# Side-chain choices in a minibinder against an IclR family regulator

The site on this IclR family transcriptional regulator from Pseudomonadota posed a problem of mixed chemistry. Its helices presented leucine, valine, proline, alanine and glycine alongside histidine, serine, arginine and lysine. Covering nonpolar surface generally favors association, whereas taking water from polar groups carries a cost unless they find new partners.

Target sequence: MKNPSETDVKSARRVVQIFQLFAELRQPVPLSLVSKRLELPKSSCLALLKTLEANGYLYRLNDGKDYYPTRRIFNEARIITENDPLLSSMGPLLHGLRVATGETVYLAKREGHLSHYVEVVESDQPLRYAASVGEKRQLHIGAAGQCLLAAMPDDERDALIDELELTKFSAHTITSAAKLKKTLAEGQARGWYLSVGGYQSGVASIGGYVWINGEPYAIVVAGPTERIVDNEQSIGRAVAALCKKVTQQR

Starting minibinder, 68 residues: SRRRRFRVLVIFLEIFIKANGVESDIEDDDEFVAFVDRQAAADPEFKRKLDAYRAAFNREMFALDDDD

Co-folded model of the target and the binder:
Amino acid sequence: MKNPSETDVKSARRVVQIFQLFAELRQPVPLSLVSKRLELPKSSCLALLKTLEANGYLYRLNDGKDYYPTRRIFNEARIITENDPLLSSMGPLLHGLRVATGETVYLAKREGHLSHYVEVVESDQPLRYAASVGEKRQLHIGAAGQCLLAAMPDDERDALIDELELTKFSAHTITSAAKLKKTLAEGQARGWYLSVGGYQSGVASIGGYVWINGEPYAIVVAGPTERIVDNEQSIGRAVAALCKKVTQQR
Amino acid sequence: SRRRRFRVLVIFLEIFIKANGVESDIEDDDEFVAFVDRQAAADPEFKRKLDAYRAAFNREMFALDDDD
Repeated sequence: MKNPSETDVKSARRVVQIFQLFAELRQPVPLSLVSKRLELPKSSCLALLKTLEANGYLYRLNDGKDYYPTRRIFNEARIITENDPLLSSMGPLLHGLRVATGETVYLAKREGHLSHYVEVVESDQPLRYAASVGEKRQLHIGAAGQCLLAAMPDDERDALIDELELTKFSAHTITSAAKLKKTLAEGQARGWYLSVGGYQSGVASIGGYVWINGEPYAIVVAGPTERIVDNEQSIGRAVAALCKKVTQQR
Repeated sequence: SRRRRFRVLVIFLEIFIKANGVESDIEDDDEFVAFVDRQAAADPEFKRKLDAYRAAFNREMFALDDDD
């Protein structure tokens, strides 16, 4: 077994931070702002930016004062995602669930205090829940968050819930830790997790969770409230059955 | 592959029959599909739903095989 390298990993971390900054700001960024945000000397930031430019990951505009990512990072990320062995095995199952329910289906995982959409199979109906891979949501506003919380050990889950900021997004948002815990218990007893209007009054979702290689994921069906609620039993049973089958194949 | 696609089909047939109030504990995939076919033969409404479901499923899986 090889020992970890003591080589400087700071430059790798800084490159990651630069791309995170571009994603946060969504606009061209000058050297001075990079230097300020990373809390690094301009000479160090310039070296990083010029390296990224020389390798085709950034381009310059506004008389060379600003930097912006090229499409190279997007194309490489797309290829990597399309060939993820985990997502490849789940893709057909999510597509099948879209066929079975007629609604948008997505796979989510928890990242700290947020749920993160890992794969989305959008409904082909004109009125639908629209979402993209990479979107993040608070854990208390939808079925994905309920599933990801429910998958946690009880003590860890309860501690996390007590730390969450239960921000109100609609008249139907769960805004108390006690109500969230009760909602999770109801979902566990029912066999699927239901959210009606927690994010937006016109949207509802039904989910269940699975364990894949020791990590919990949420499989969620989301759409217009009326269609989800009117078909709750059918959708809920489909989600529960799929989650059971996926977990047993592990 | 065709074997993996068949196994995905079996999973969604299990989901379909459960959604339509039919229970089964059959573990063998071929025996299970034969069971589903017998349910369809006995119930024309179930058969119509099943045929539509299979057609949609196959169309979806074929579209996935045409990707990149």

All structures and binding effects were evaluated computationally rather than measured. Each variant was made from the current lead, the best design up to that point, and compared with it.

## Variant 1: p.Ile11Gln

The p.Ile11Gln mutation was predicted to weaken binding to the target. In binder helix 1, Ile11 had rested against target Leu93 and Lys245. The variant could not be placed reliably, but a polar amide was probably a poor substitute beside a leucine and the hydrocarbon stem of a lysine. Ile11 was kept.

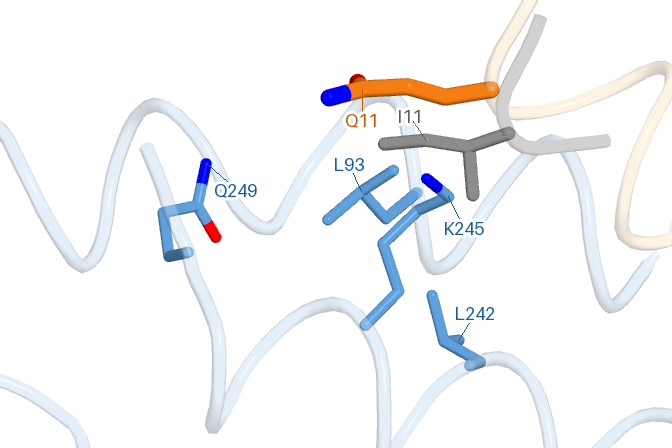
The p.Ile11Gln site, with the old side chain in gray, the new one in orange, and target Leu93, Leu242, Lys245 and Gln249 in blue. Dashes in these pictures mark polar contacts in a single prediction; the text follows the consensus of the predictions, so the two can differ.

## Variant 2: p.Met61Asn

Calculations indicated that p.Met61Asn disfavored complex formation. Met61, in binder helix 3, had lain against the ring of target Pro92. No dependable arrangement emerged for the variant, though the shorter, polar asparagine plausibly covered that ring less well. Methionine stayed.

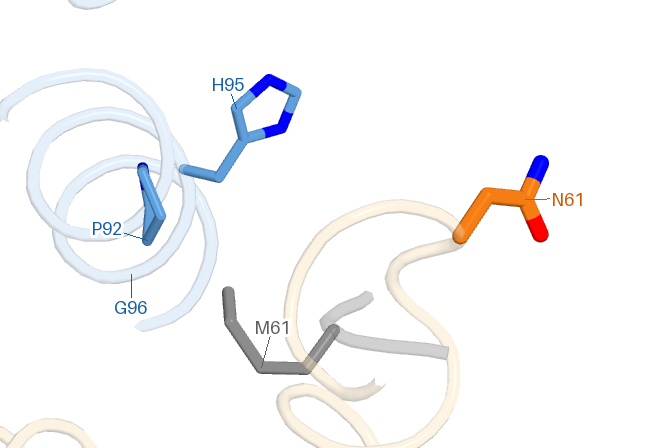
The p.Met61Asn variant laid onto the earlier design's pose, with target Pro92, His95 and Gly96.

## Variant 3: p.Lys18Trp

The p.Lys18Trp variant showed poorer predicted binding. Lys18 of binder helix 1 had only grazed target Arg237 and Ala241. With tryptophan the binding mode was uncertain, so a poor fit for the bulky ring remained a conjecture. The starting design was still the current lead.

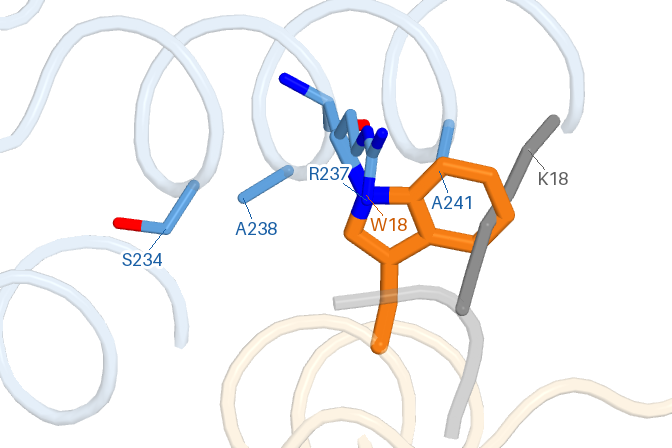
The p.Lys18Trp site with target Ser234, Arg237, Ala238 and Ala241.

## Variant 4: p.Phe12Ala

Introduced into binder helix 1, p.Phe12Ala was a predicted improvement for binding. Phenylalanine had contacted target Gly96, Leu97 and Leu242, whereas alanine scarcely reached Leu93.

The binder also shifted. Its Ile15 exchanged target Ala238 for Leu97, and its Lys18 gained a backbone hydrogen bond with target Arg237. Against this, binder Val8 and Glu60 lost their packing with target Pro92 and Val99, respectively, and binder Arg7 approached the like charge of target Lys245. Removing the phenyl ring may have allowed better seating overall. This variant became the current lead.

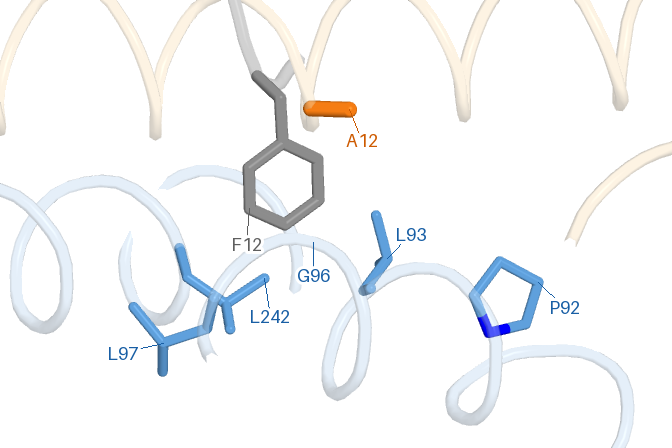
The p.Phe12Ala site with target Pro92, Leu93, Gly96, Leu97 and Leu242.

## Variant 5: p.Ala19Gln

Under p.Ala19Gln, computed affinity moved sharply downward. Ala19 of binder helix 1 had formed a backbone hydrogen bond with target Ser234. The variant had no trustworthy placement, but a longer side chain may have hindered that close approach. Alanine was retained.

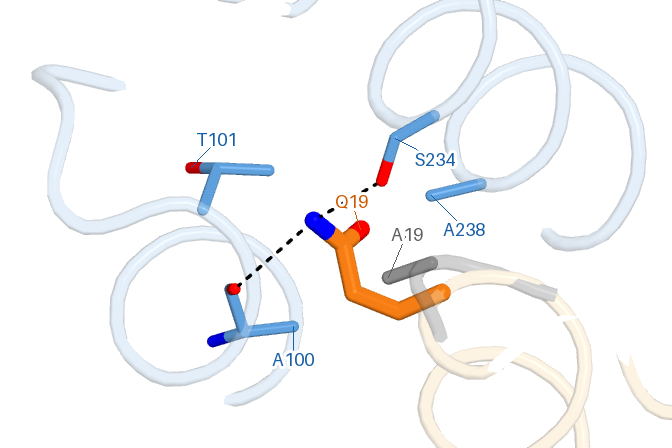
The p.Ala19Gln site with target Ala100, Thr101, Ser234 and Ala238.

## Variant 6: p.Val8Arg

Set against the current lead, p.Val8Arg fell far short in predicted binding. Val8 of binder helix 1 had packed against target Leu93. The variant's position was unresolved, although a long, charged side chain presumably suited this nonpolar patch poorly. Valine remained.

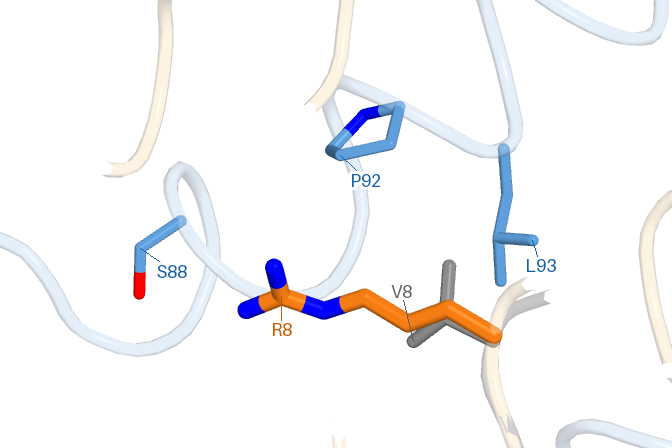
The p.Val8Arg variant laid onto the earlier design's pose, with target Ser88, Pro92 and Leu93.

## Variant 7: p.Tyr53Gln

The p.Tyr53Gln mutation was predicted to weaken binding greatly. Tyr53 of binder helix 3 had covered target Gly96, Val99 and Ala100 while hydrogen bonding to the Gly96 backbone. Glycine leaves its backbone accessible, which can suit a flat ring tipped with a hydroxyl. Glutamine gave no convincing complex and probably could not fill both roles, so tyrosine stayed.

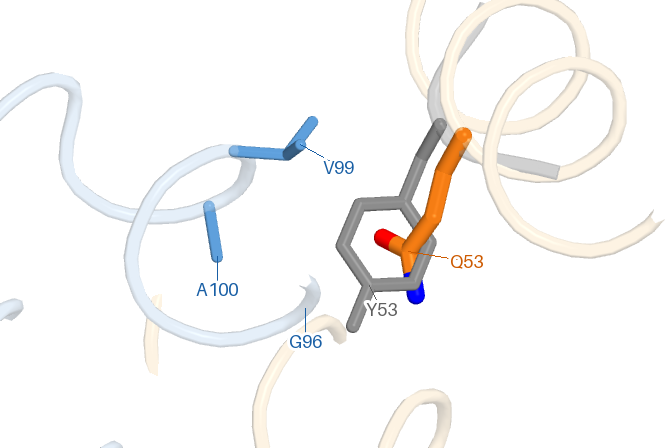
The p.Tyr53Gln variant laid onto the earlier design's pose, with target Gly96, Val99 and Ala100.

## Variant 8: p.Ala19Pro

Calculations indicated that p.Ala19Pro strongly disfavored complex formation. The geometry was too uncertain to show whether binder residue 19 kept its backbone hydrogen bond with target Ser234. Proline lacks an amide hydrogen and constrains the backbone, so it may have distorted helix 1. It was not adopted.

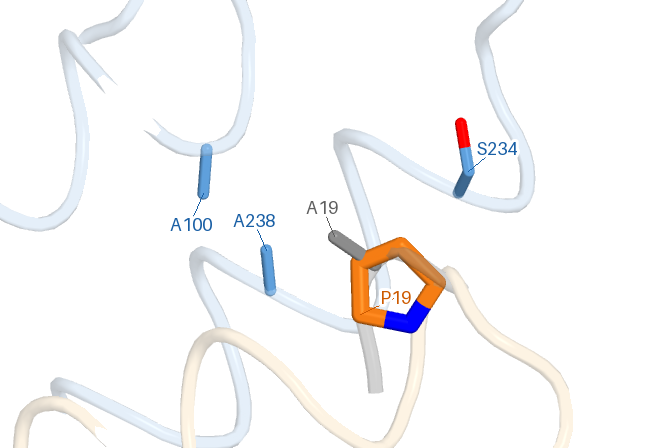
The p.Ala19Pro site with target Ala100, Ser234 and Ala238.

## Variant 9: p.Lys18Ala and p.Glu60Ile

The variant combining p.Lys18Ala and p.Glu60Ile showed much better predicted binding. Binder Ala18 preserved the backbone hydrogen bond and packing with target Arg237 but gave up Ala241. In helix 3, Ile60 lay against target His95, as glutamate had. Binder Arg7 was no longer close to target Lys245.

Less repulsion between positive charges and a more hydrophobic partner for His95 could both have helped, but neither mutation was tested alone. Both entered the current lead.

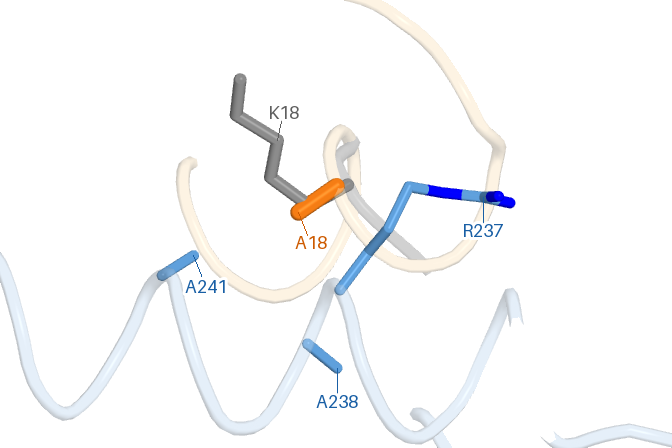
The p.Lys18Ala site with target Arg237, Ala238 and Ala241.

## Variant 10: p.Ala19Gln

Introduced into this new background, p.Ala19Gln was a predicted setback for binding. Binder Ala19 had made backbone hydrogen bonds with target Ser234 and Arg237. Glutamine kept the latter, packed against target Ala100 and Ser234, and hydrogen bonded to the Ala100 backbone. However, the Ser234 bond disappeared, as did the packing of binder Tyr53 against target Gly96. These losses apparently outweighed the gains, and Ala19 stayed.

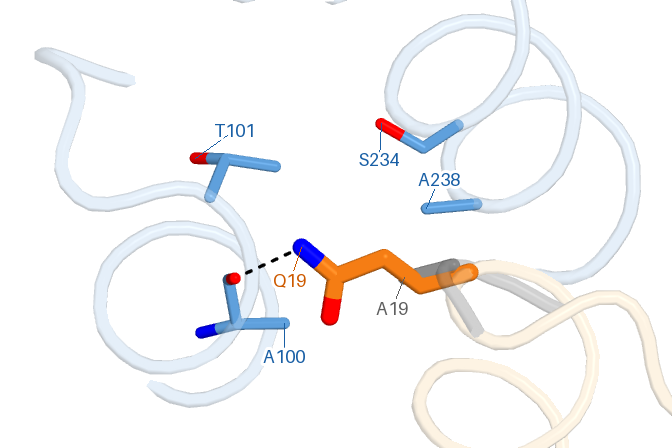
The p.Ala19Gln mutation beside target Ala100, Thr101, Ser234 and Ala238.

## Variant 11: p.Ala12Trp

Under p.Ala12Trp, computed affinity moved upward. Where binder Ala12 had merely brushed target Leu93, tryptophan spread over His95, Gly96 and Val99 and hydrogen bonded to the Pro92 backbone. Binder Ile15 regained target Ala238, although binder Ile11 left target Gln249 and binder Phe57 left target Pro92 and Gly96.

Size alone could not explain position 12, since alanine had surpassed phenylalanine. Tryptophan probably benefited from covering a different patch and from its ring NH, a donor that phenylalanine lacks. It joined the current lead.

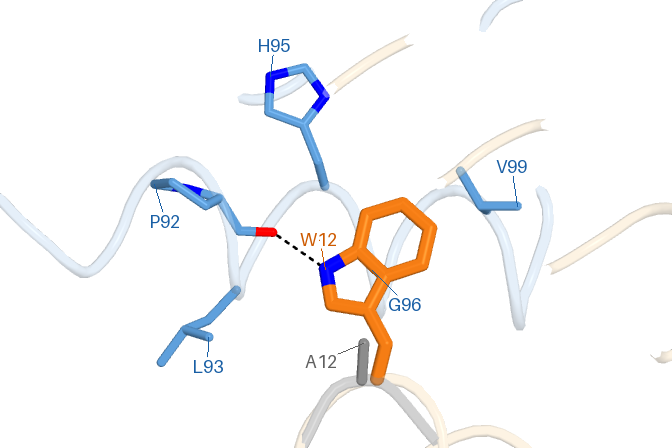
The p.Ala12Trp site with target Pro92, Leu93, His95, Gly96 and Val99.

## Variant 12: p.Val8Ile

The p.Val8Ile variant roughly matched the current lead in predicted binding. By now binder Val8 only skimmed target Pro92 and Leu93, whereas isoleucine packed against both. The extra nonpolar contact brought no clear benefit, and valine was kept.

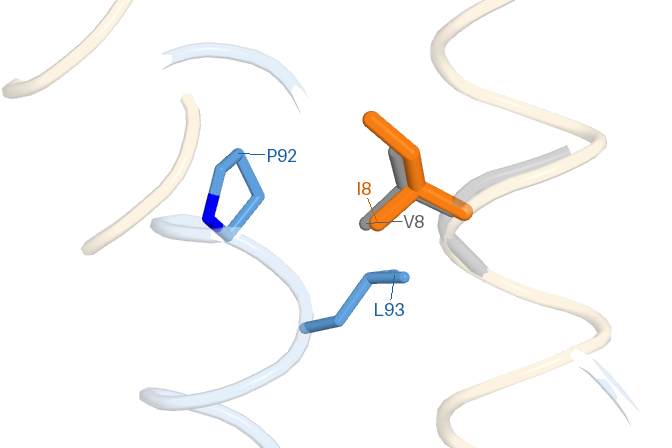
The p.Val8Ile site with target Pro92 and Leu93.

## Variant 13: p.Trp12Thr and p.Tyr53Gln

Together, p.Trp12Thr and p.Tyr53Gln were predicted to weaken binding greatly. Binder Thr12 replaced tryptophan's broad coverage with glancing contact at target Leu93 and Gly96, while binder Gln53 still met target Val99 and Ala100. The hydrogen bonds to the target backbone at Pro92 and Gly96 both vanished, and renewed packing of binder Phe57 against Pro92 apparently could not compensate. Each mutation's share was unresolved, and neither was kept.

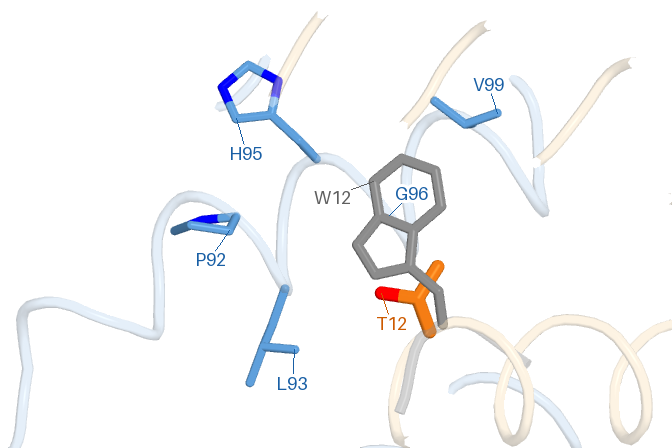
The p.Trp12Thr site with target Pro92, Leu93, His95, Gly96 and Val99.

## Variant 14: p.Tyr53Asp

Calculations indicated that p.Tyr53Asp disfavored complex formation. Binder Asp53 hardly reached target Val99 and lost both the Ala100 contact and the hydrogen bond to the Gly96 backbone. A short carboxylate likely suited neither nonpolar side chains nor a backbone carbonyl. Tyrosine was retained.

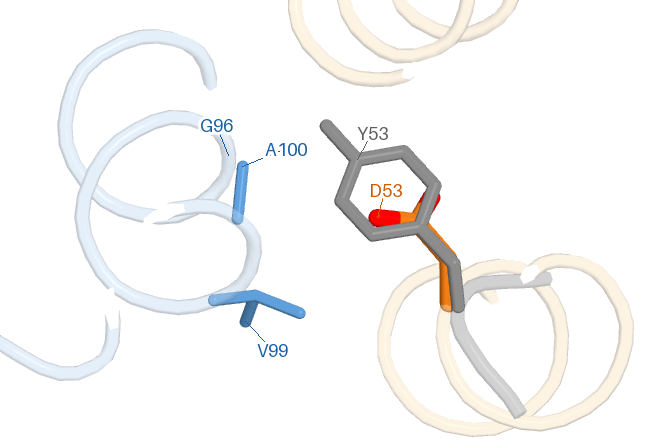
The p.Tyr53Asp site with target Gly96, Val99 and Ala100.

## Variant 15: p.Ile11Tyr and p.Trp12Met

The pair p.Ile11Tyr and p.Trp12Met underperformed the current lead by a wide predicted margin. Binder Tyr11 kept target Leu93 and Lys245 and added Val246 and Gln249, while binder Asp29 gained a salt bridge with Lys245. Binder Met12, however, retained only target Gly96, losing His95, Val99 and the Pro92 hydrogen bond, and binder Ile15 lost target Ala238. Removing tryptophan plausibly mattered, but tyrosine could also have contributed. Neither was carried forward.

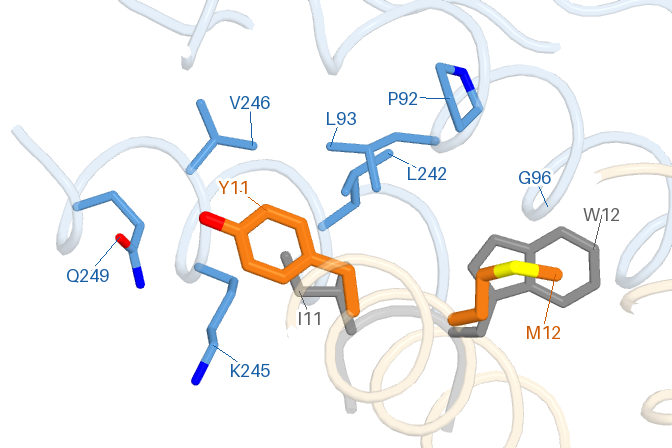
The p.Ile11Tyr and p.Trp12Met sites with target Pro92, Leu93, Gly96, Leu242, Lys245, Val246 and Gln249.

## The resulting design

The best design was variant 11, which differed from the start by p.Phe12Trp, p.Lys18Ala and p.Glu60Ile. Its predicted binding was far better, and its interface was modelled with confidence.

Final sequence: SRRRRFRVLVIWLEIFIAANGVESDIEDDDEFVAFVDRQAAADPEFKRKLDAYRAAFNRIMFALDDDD

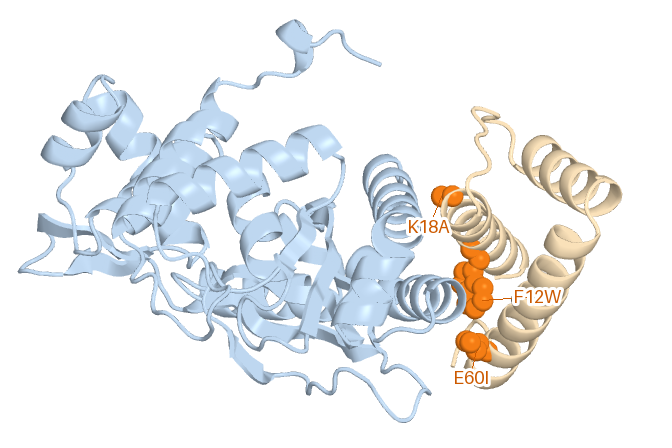
The whole final complex, with the target in pale blue, the binder in pale orange, and side chains differing from the start as orange spheres.

## What this target wants from a binder

The predictions favored aromatic hydrogen bond donors around target Gly96: binder Trp12 and Tyr53 each covered nonpolar surface while bonding to the target backbone. Aliphatic binder residues surrounded them, with Ile11 on target Leu93 and Lys245, Ile15 on Leu97, Ala238 and Leu242, Ile60 on His95, and Leu64 on Pro92. Near target Ser234 and Arg237, the favored design had alanines at binder positions 18 and 19 making backbone hydrogen bonds, although Ala18 and Ile60 were supported only as a pair.

On the binder, the predictions disfavored arginine at 8, polar amides at 11 and 61, tryptophan at 18, glutamine or proline at 19, and every variant that gave up Trp12 or Tyr53. Additional contacts did not by themselves ensure better predicted binding.